The binder covers a surface of the DUF4258 domain-containing protein from Acetobacteraceae where β-strands meet a loop and a helical stretch. The strands expose a mix of nonpolar and polar side chains, while the helical part is rich in charged ones.

Target sequence: MPHDAERRRLQNAITQGARIVWTAHAKERSQERHISKLIAERVLRRGNIDQIEAPLNGDEAWRVVGTDNDGRRIGVVVTLKDDVCIIRIITVMALR

The binder is a nanobody (VHH) of 124 residues, starting from this sequence: QVQLQESGGGLVQAGGSLRLSCAASGRTFSTAAMGWFRQAPGKEREFVATVWWLDPDPVYADFVKGRFTLSRDNAKNMVYLQMNSLKPEDTAVYYCGASSSYGDPRDVSNFAYWGQGTQVTVSS

The predicted pose of the binder on its target:
Amino acid sequence: MPHDAERRRLQNAITQGARIVWTAHAKERSQERHISKLIAERVLRRGNIDQIEAPLNGDEAWRVVGTDNDGRRIGVVVTLKDDVCIIRIITVMALR
Amino acid sequence: QVQLQESGGGLVQAGGSLRLSCAASGRTFSTAAMGWFRQAPGKEREFVATVWWLDPDPVYADFVKGRFTLSRDNAKNMVYLQMNSLKPEDTAVYYCGASSSYGDPRDVSNFAYWGQGTQVTVSS
């Protein structure tokens, strides 16, 4: 699977109790798109990474994809700090 | 280093339309977000519309009210702003901006790269 190393790093961070922090933008998108925090966090635990972007001088962002209970495809974009103590949810979206 | 070049500005009557284009070039196009801000004389640069590469739904300023549409062409490293139902209060220099971070995409302070600007003038 593509991005297996990044997926394992994310899974290790979650297993070790990393704090999940939602940005204000992510909270707004969650409400607009009817994607609960519970669903988004489940996608982080169970989903696969389909896309990674690394801005020239910024942190990597990973898009994790999974499904909600109705089969709607959900994307959750996160950044991870080097020590993996914090997982920051940047945005959530419904995918096609 | 990212270089941005706007085009498509001009003079138009109220109710008219314009389409702005922004081409990104340089060493490697690798930014978190791109989009449009505007600045009228004597005012600060204000958010209009931006989009992240990883979340393709743009965000829009409240004053847009469905009149403007931001779109992107990843293959050409282009973003466009289709501006319809233009009003005199839309008169401003429109700047293409790009960010290097995943901060709030509506916050001008998160955008480090700017084009030269293109003038949009909407007459009564």

Residues are numbered sequentially along each chain, not by an antibody scheme. All structures and binding effects described here are predicted by computation, and none is measured. Each mutant is built on and compared with the parent sequence, the best design up to that point.

## Mutant 1: P58E

P58E, in CDR2, is expected to hurt binding and is dropped. Both proline and glutamate only graze the target's Arg29, and the new charge forms no salt bridge with it. The contacts do not explain the loss.

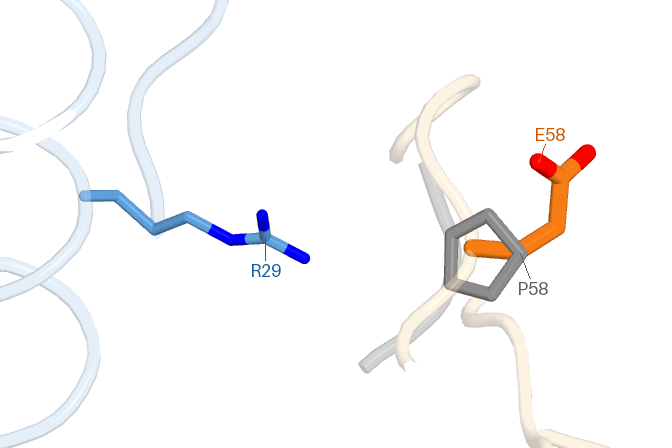
The P58E edit, with the old side chain in gray, the new one in orange and the target's Arg29 in blue. Here and below, any dashes link polar atoms that lie close in one sampled model; the description keeps to bonds found in a majority of the models.

## Mutant 2: Y102W

The CDR3 edit Y102W is expected to help, and it enters the parent sequence. Tyrosine lies against the target's Pro55, Ala61, Thr79 and Ile90. Tryptophan trades Thr79 for Glu53 and adds a hydrogen bond to the backbone of target Asp59. The indole probably suits this site by combining a broad nonpolar face with an NH donor. The gain comes although binder Ser30 loses its hydrogen bond to the backbone of target Ala54.

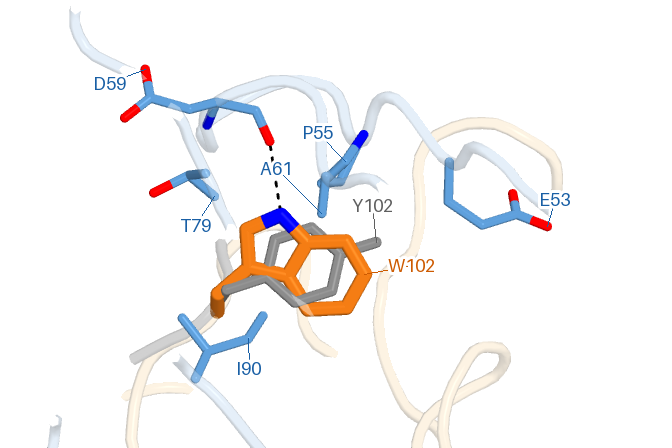
Y102W among target residues Glu53, Pro55, Asp59, Ala61, Thr79 and Ile90.

## Mutant 3: W52A

W52A, in CDR2, is expected to hurt severely and is discarded. Tryptophan rests on the target's His25, Ile90 and Thr91, spanning helix and strand, whereas alanine makes no lasting contact. The backbone of binder Leu54 also loses its hydrogen bond to target Arg63, suggesting that the ring both covers the target and steadies CDR2.

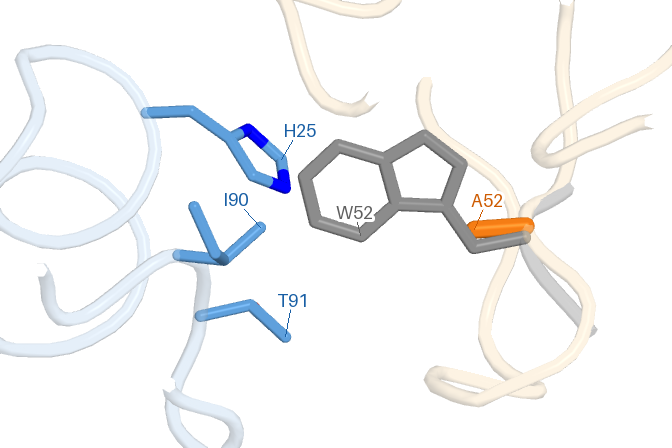
W52A beside the target's His25, Ile90 and Thr91.

## Mutant 4: W102F

With W102F, binding is expected to be badly hurt, so tryptophan stays. Phenylalanine still meets the target's Glu53, Pro55, Ala61 and Ile90, but it has no donor for the Asp59 backbone. The missing hydrogen bond, perhaps together with the smaller ring, is the likely cause.

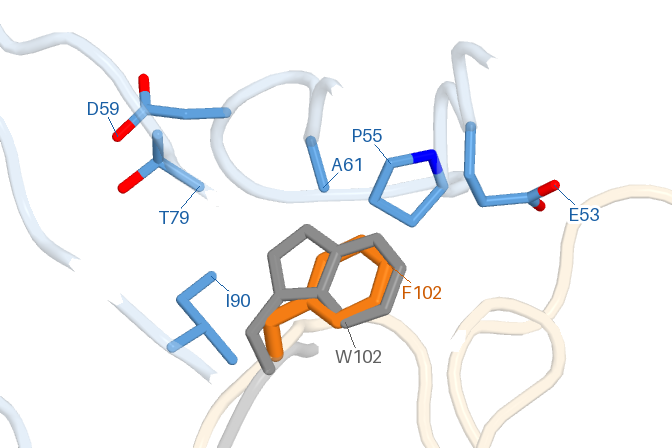
W102F with target residues Glu53, Pro55, Asp59, Ala61, Thr79 and Ile90.

## Mutant 5: F29L

F29L, in CDR1, is expected to make little difference and is not adopted. Phenylalanine only brushes the target's Ala54, and leucine has no stable contact, so there appears to be little to lose.

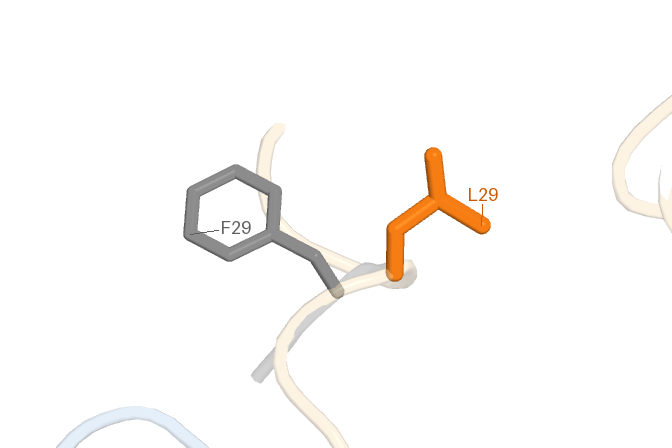
F29L, with no target residue near enough to be drawn.

## Mutant 6: L54V

The CDR2 edit L54V is expected to hurt, and leucine is retained. Leucine reaches the target's Gln51, Glu53, Ala61 and Val77, and its backbone hydrogen-bonds to Arg63. Valine keeps only Glu53 and Val77, and binder Trp53 loses contact with target Glu53. The β-branched side chain seems too short to span these strands.

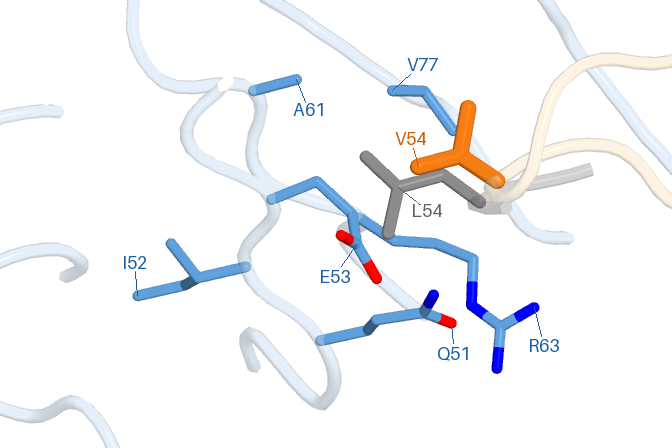
L54V against the target's Gln51, Ile52, Glu53, Ala61, Arg63 and Val77.

## Mutant 7: W102L

W102L is expected to hurt greatly and is set aside. Leucine touches the target's Pro55, Ala61 and Thr79 but gives up Glu53, Ile90 and the hydrogen bond to Asp59. Nonpolar character alone apparently cannot replace the reach and donor of the indole.

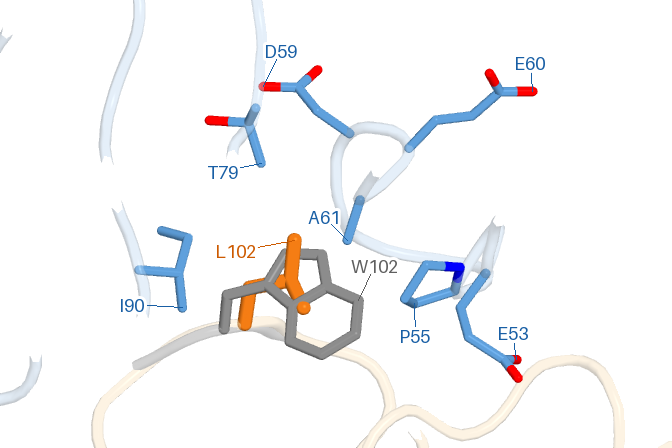
W102L amid target residues including Glu53, Pro55, Asp59, Ala61, Thr79 and Ile90.

## Mutant 8: T31I

In CDR1, T31I is expected to hurt, leaving the parent sequence unchanged. A glancing contact with the target's Pro55 becomes an equally faint one with Glu53. That glutamate gains a salt bridge to binder Lys76 but loses its packing with binder Trp53. The cost may lie in this rearrangement, though the contacts give no clear answer.

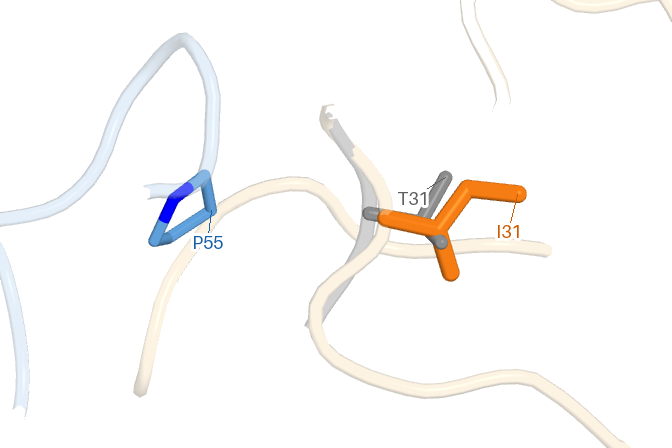
T31I near the target's Pro55.

## Mutant 9: P58D

P58D is expected to be neutral and is not carried forward. Aspartate lacks even proline's faint contact with target Arg29. Binder Pro56 gains packing against the target's Met93 and Leu95, while binder Asp55 loses packing with target Thr91 and binder Asp57 loses its backbone hydrogen bond to target Arg29. Binder Asp104 also nears the like-charged target Glu28. These shifts may cancel out.

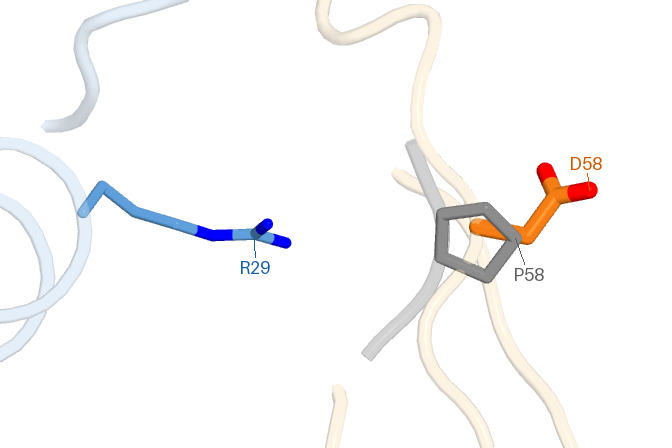
P58D near the target's Arg29.

## Mutant 10: T31M and L54W

Together, T31M and L54W are expected to hurt, and neither is kept. Methionine settles against the target's Leu56, where threonine only skimmed Pro55. Tryptophan adds the target's Ile52 and Trp62 and a hydrogen bond to Gln51, but loses the backbone bond to Arg63. Binder Asp55 also loses packing with target Thr91 and Met93, as does binder Asp57 with target Arg33. The larger ring may displace CDR2, although the two edits cannot be separated.

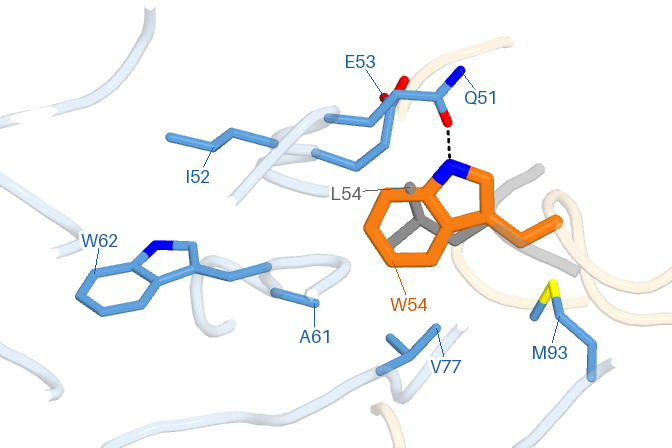
L54W with target residues Gln51, Ile52, Glu53, Ala61, Trp62, Val77 and Met93.

## Mutant 11: S30A and P56K

Pairing S30A in CDR1 with P56K in CDR2 is expected to hurt, so both are dropped. Alanine preserves serine's backbone hydrogen bond with target Leu56 and adds packing there. Where proline skirted the target's Arg63 and Met93, lysine lies along Met93 and bonds to the Ala94 backbone. However, binder Leu54 loses its bond to target Arg63, and binder Asp57 its packing with target Arg33. These losses may outweigh the gains, but neither edit can be blamed alone.

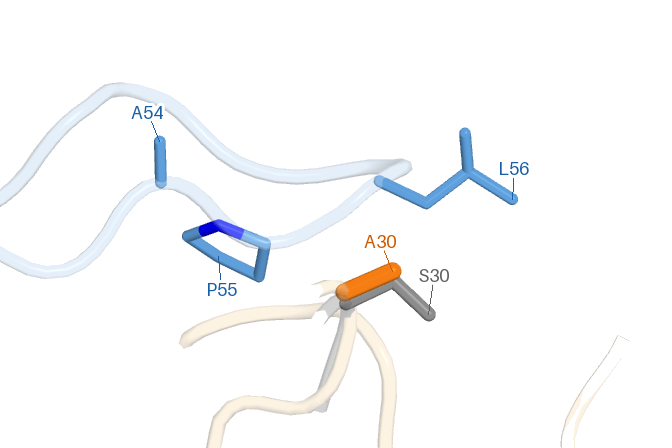
S30A beside the target's Ala54, Pro55 and Leu56.

## Mutant 12: D57Y

D57Y, in CDR2, is expected to help and joins the parent sequence. Aspartate sits against the target's Arg33 in a salt bridge, and its backbone bonds to Arg29. Tyrosine instead covers the target's Met93 and Ala94 and hydrogen-bonds to the Ala94 backbone. Meanwhile target Arg29 loses its salt bridge with binder Asp55 and now lies near the like-charged binder Arg106. Burying the end of the strand plausibly repays these costs, since exposed salt bridges often contribute little in water.

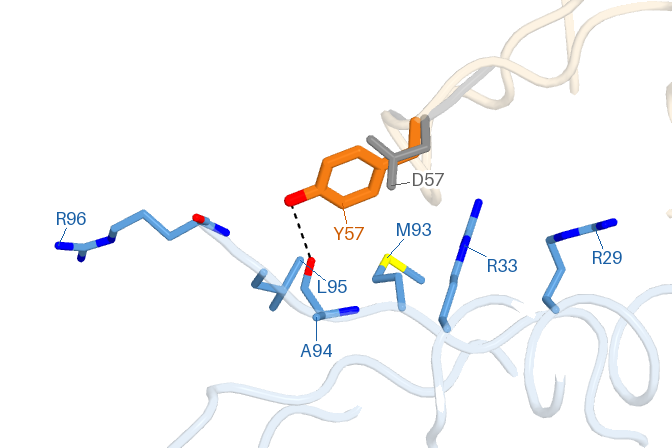
D57Y among target residues Arg29, Arg33, Met93, Ala94, Leu95 and Arg96.

## Mutant 13: F29S and W52Y

Combining F29S with W52Y is expected to help, and both are carried forward. Like phenylalanine, serine stays at the fringe, lightly touching the target's Glu53 and now Ala54. Tyrosine keeps the contacts with target His25 and Ile90 and adds Thr91, which tryptophan no longer engages in the parent sequence. Binder Tyr57 gains a backbone hydrogen bond to target Arg33, and binder Val59 meets target His25. The smaller ring may let CDR2 seat more closely, but neither edit is tested alone.

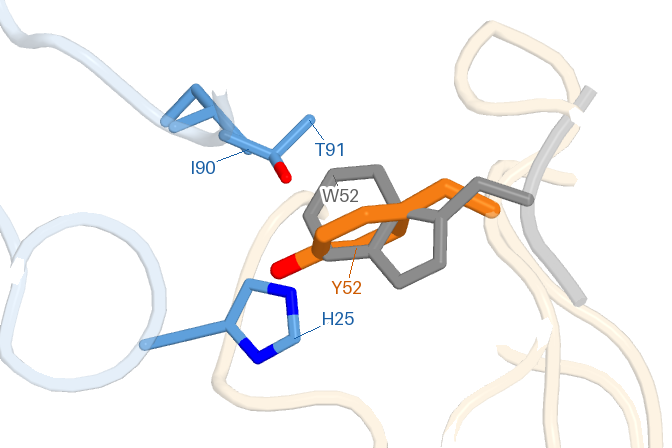
W52Y beside the target's His25, Ile90 and Thr91.

## Mutant 14: A112Q

No real change is expected from A112Q, in CDR3, and alanine remains. Neither side chain holds a contact with the target. Binder Ser100 loses its packing with target Asn57 at no evident cost.

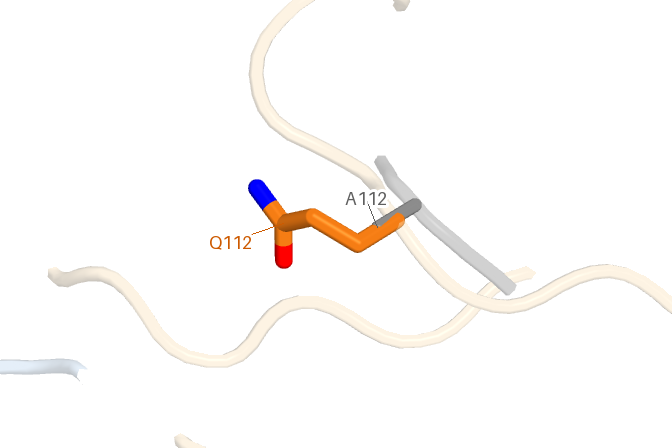
A112Q, with no target residue close enough to show.

## Mutant 15: T31F and W102K

T31F and W102K jointly are expected to hurt severely and are discarded. Phenylalanine exchanges a marginal contact with target Pro55 for one with Glu53. Lysine still lies against the target's Pro55, Ala61, Thr79 and Ile90 but loses Glu53 and the Asp59 bond. Binder Ser100 loses its hydrogen bonds to target Asn57, and binder Pro56 leaves target Leu95. Earlier replacements of Trp102 make the lost indole the likely main cause, though T31F may contribute.

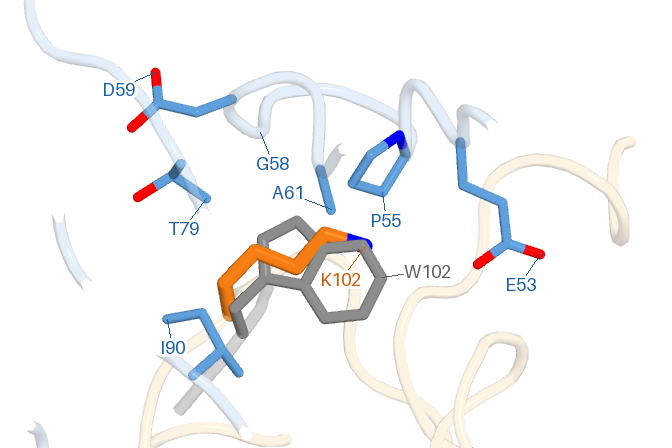
W102K amid target residues including Glu53, Pro55, Asp59, Ala61, Thr79 and Ile90.

## Mutant 16: W53V

W53V, in CDR2, is expected neither to help nor to hurt, and it is not adopted. Both side chains lean on the target's Glu53, which suggests that the large ring is dispensable here.

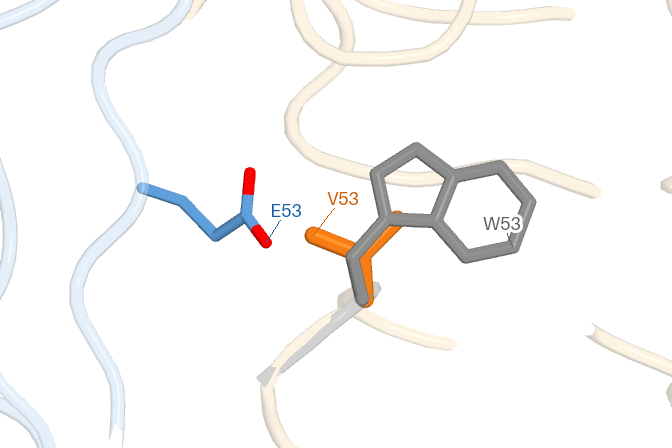
W53V next to the target's Glu53.

## The final design

The best design is mutant 13, which carries F29S, W52Y, D57Y and Y102W and is predicted to bind far better than the starting nanobody, with a confidently modelled interface.

Final sequence: QVQLQESGGGLVQAGGSLRLSCAASGRTSSTAAMGWFRQAPGKEREFVATVYWLDPYPVYADFVKGRFTLSRDNAKNMVYLQMNSLKPEDTAVYYCGASSSWGDPRDVSNFAYWGQGTQVTVSS

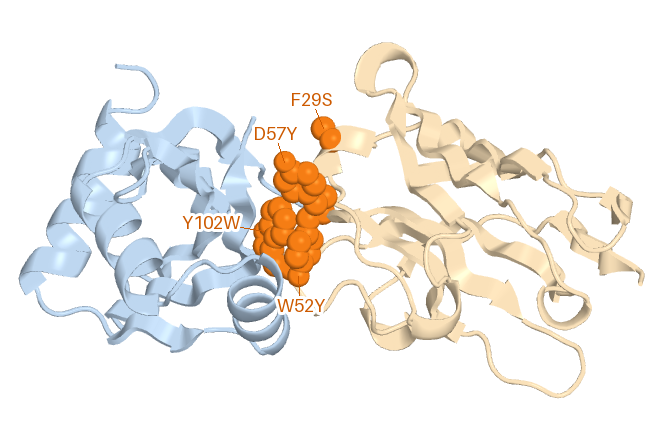
The final complex, with the target in pale blue, the binder in pale orange and side chains that differ from the start as orange spheres.

## What the target wants from a binder

The predictions favor an interface carried by CDR2 and CDR3. Binder position 102 does best with tryptophan, which covers the target's Pro55, Ala61 and Ile90 while bonding to the Asp59 backbone. Position 52 favors an aromatic ring over target His25 and Ile90, position 54 a leucine across the strands, and position 57 a tyrosine at target Met93 and Ala94. In support, binder Ser30 and Ser100 hydrogen-bond to the target loop from Leu56 to Gly58, and binder Asp55 and Arg106 form salt bridges with target Arg33 and Glu28, respectively.

The predictions disfavor replacing binder Trp102, trimming position 52 to alanine or 54 to valine, and placing isoleucine at 31 or glutamate at 58. Positions 29, 53 and 112 tolerate the edits tried. New contacts need to be weighed against those their neighbors lose: every mutant that loses the backbone hydrogen bond from binder position 54 to target Arg63 is expected to bind less well.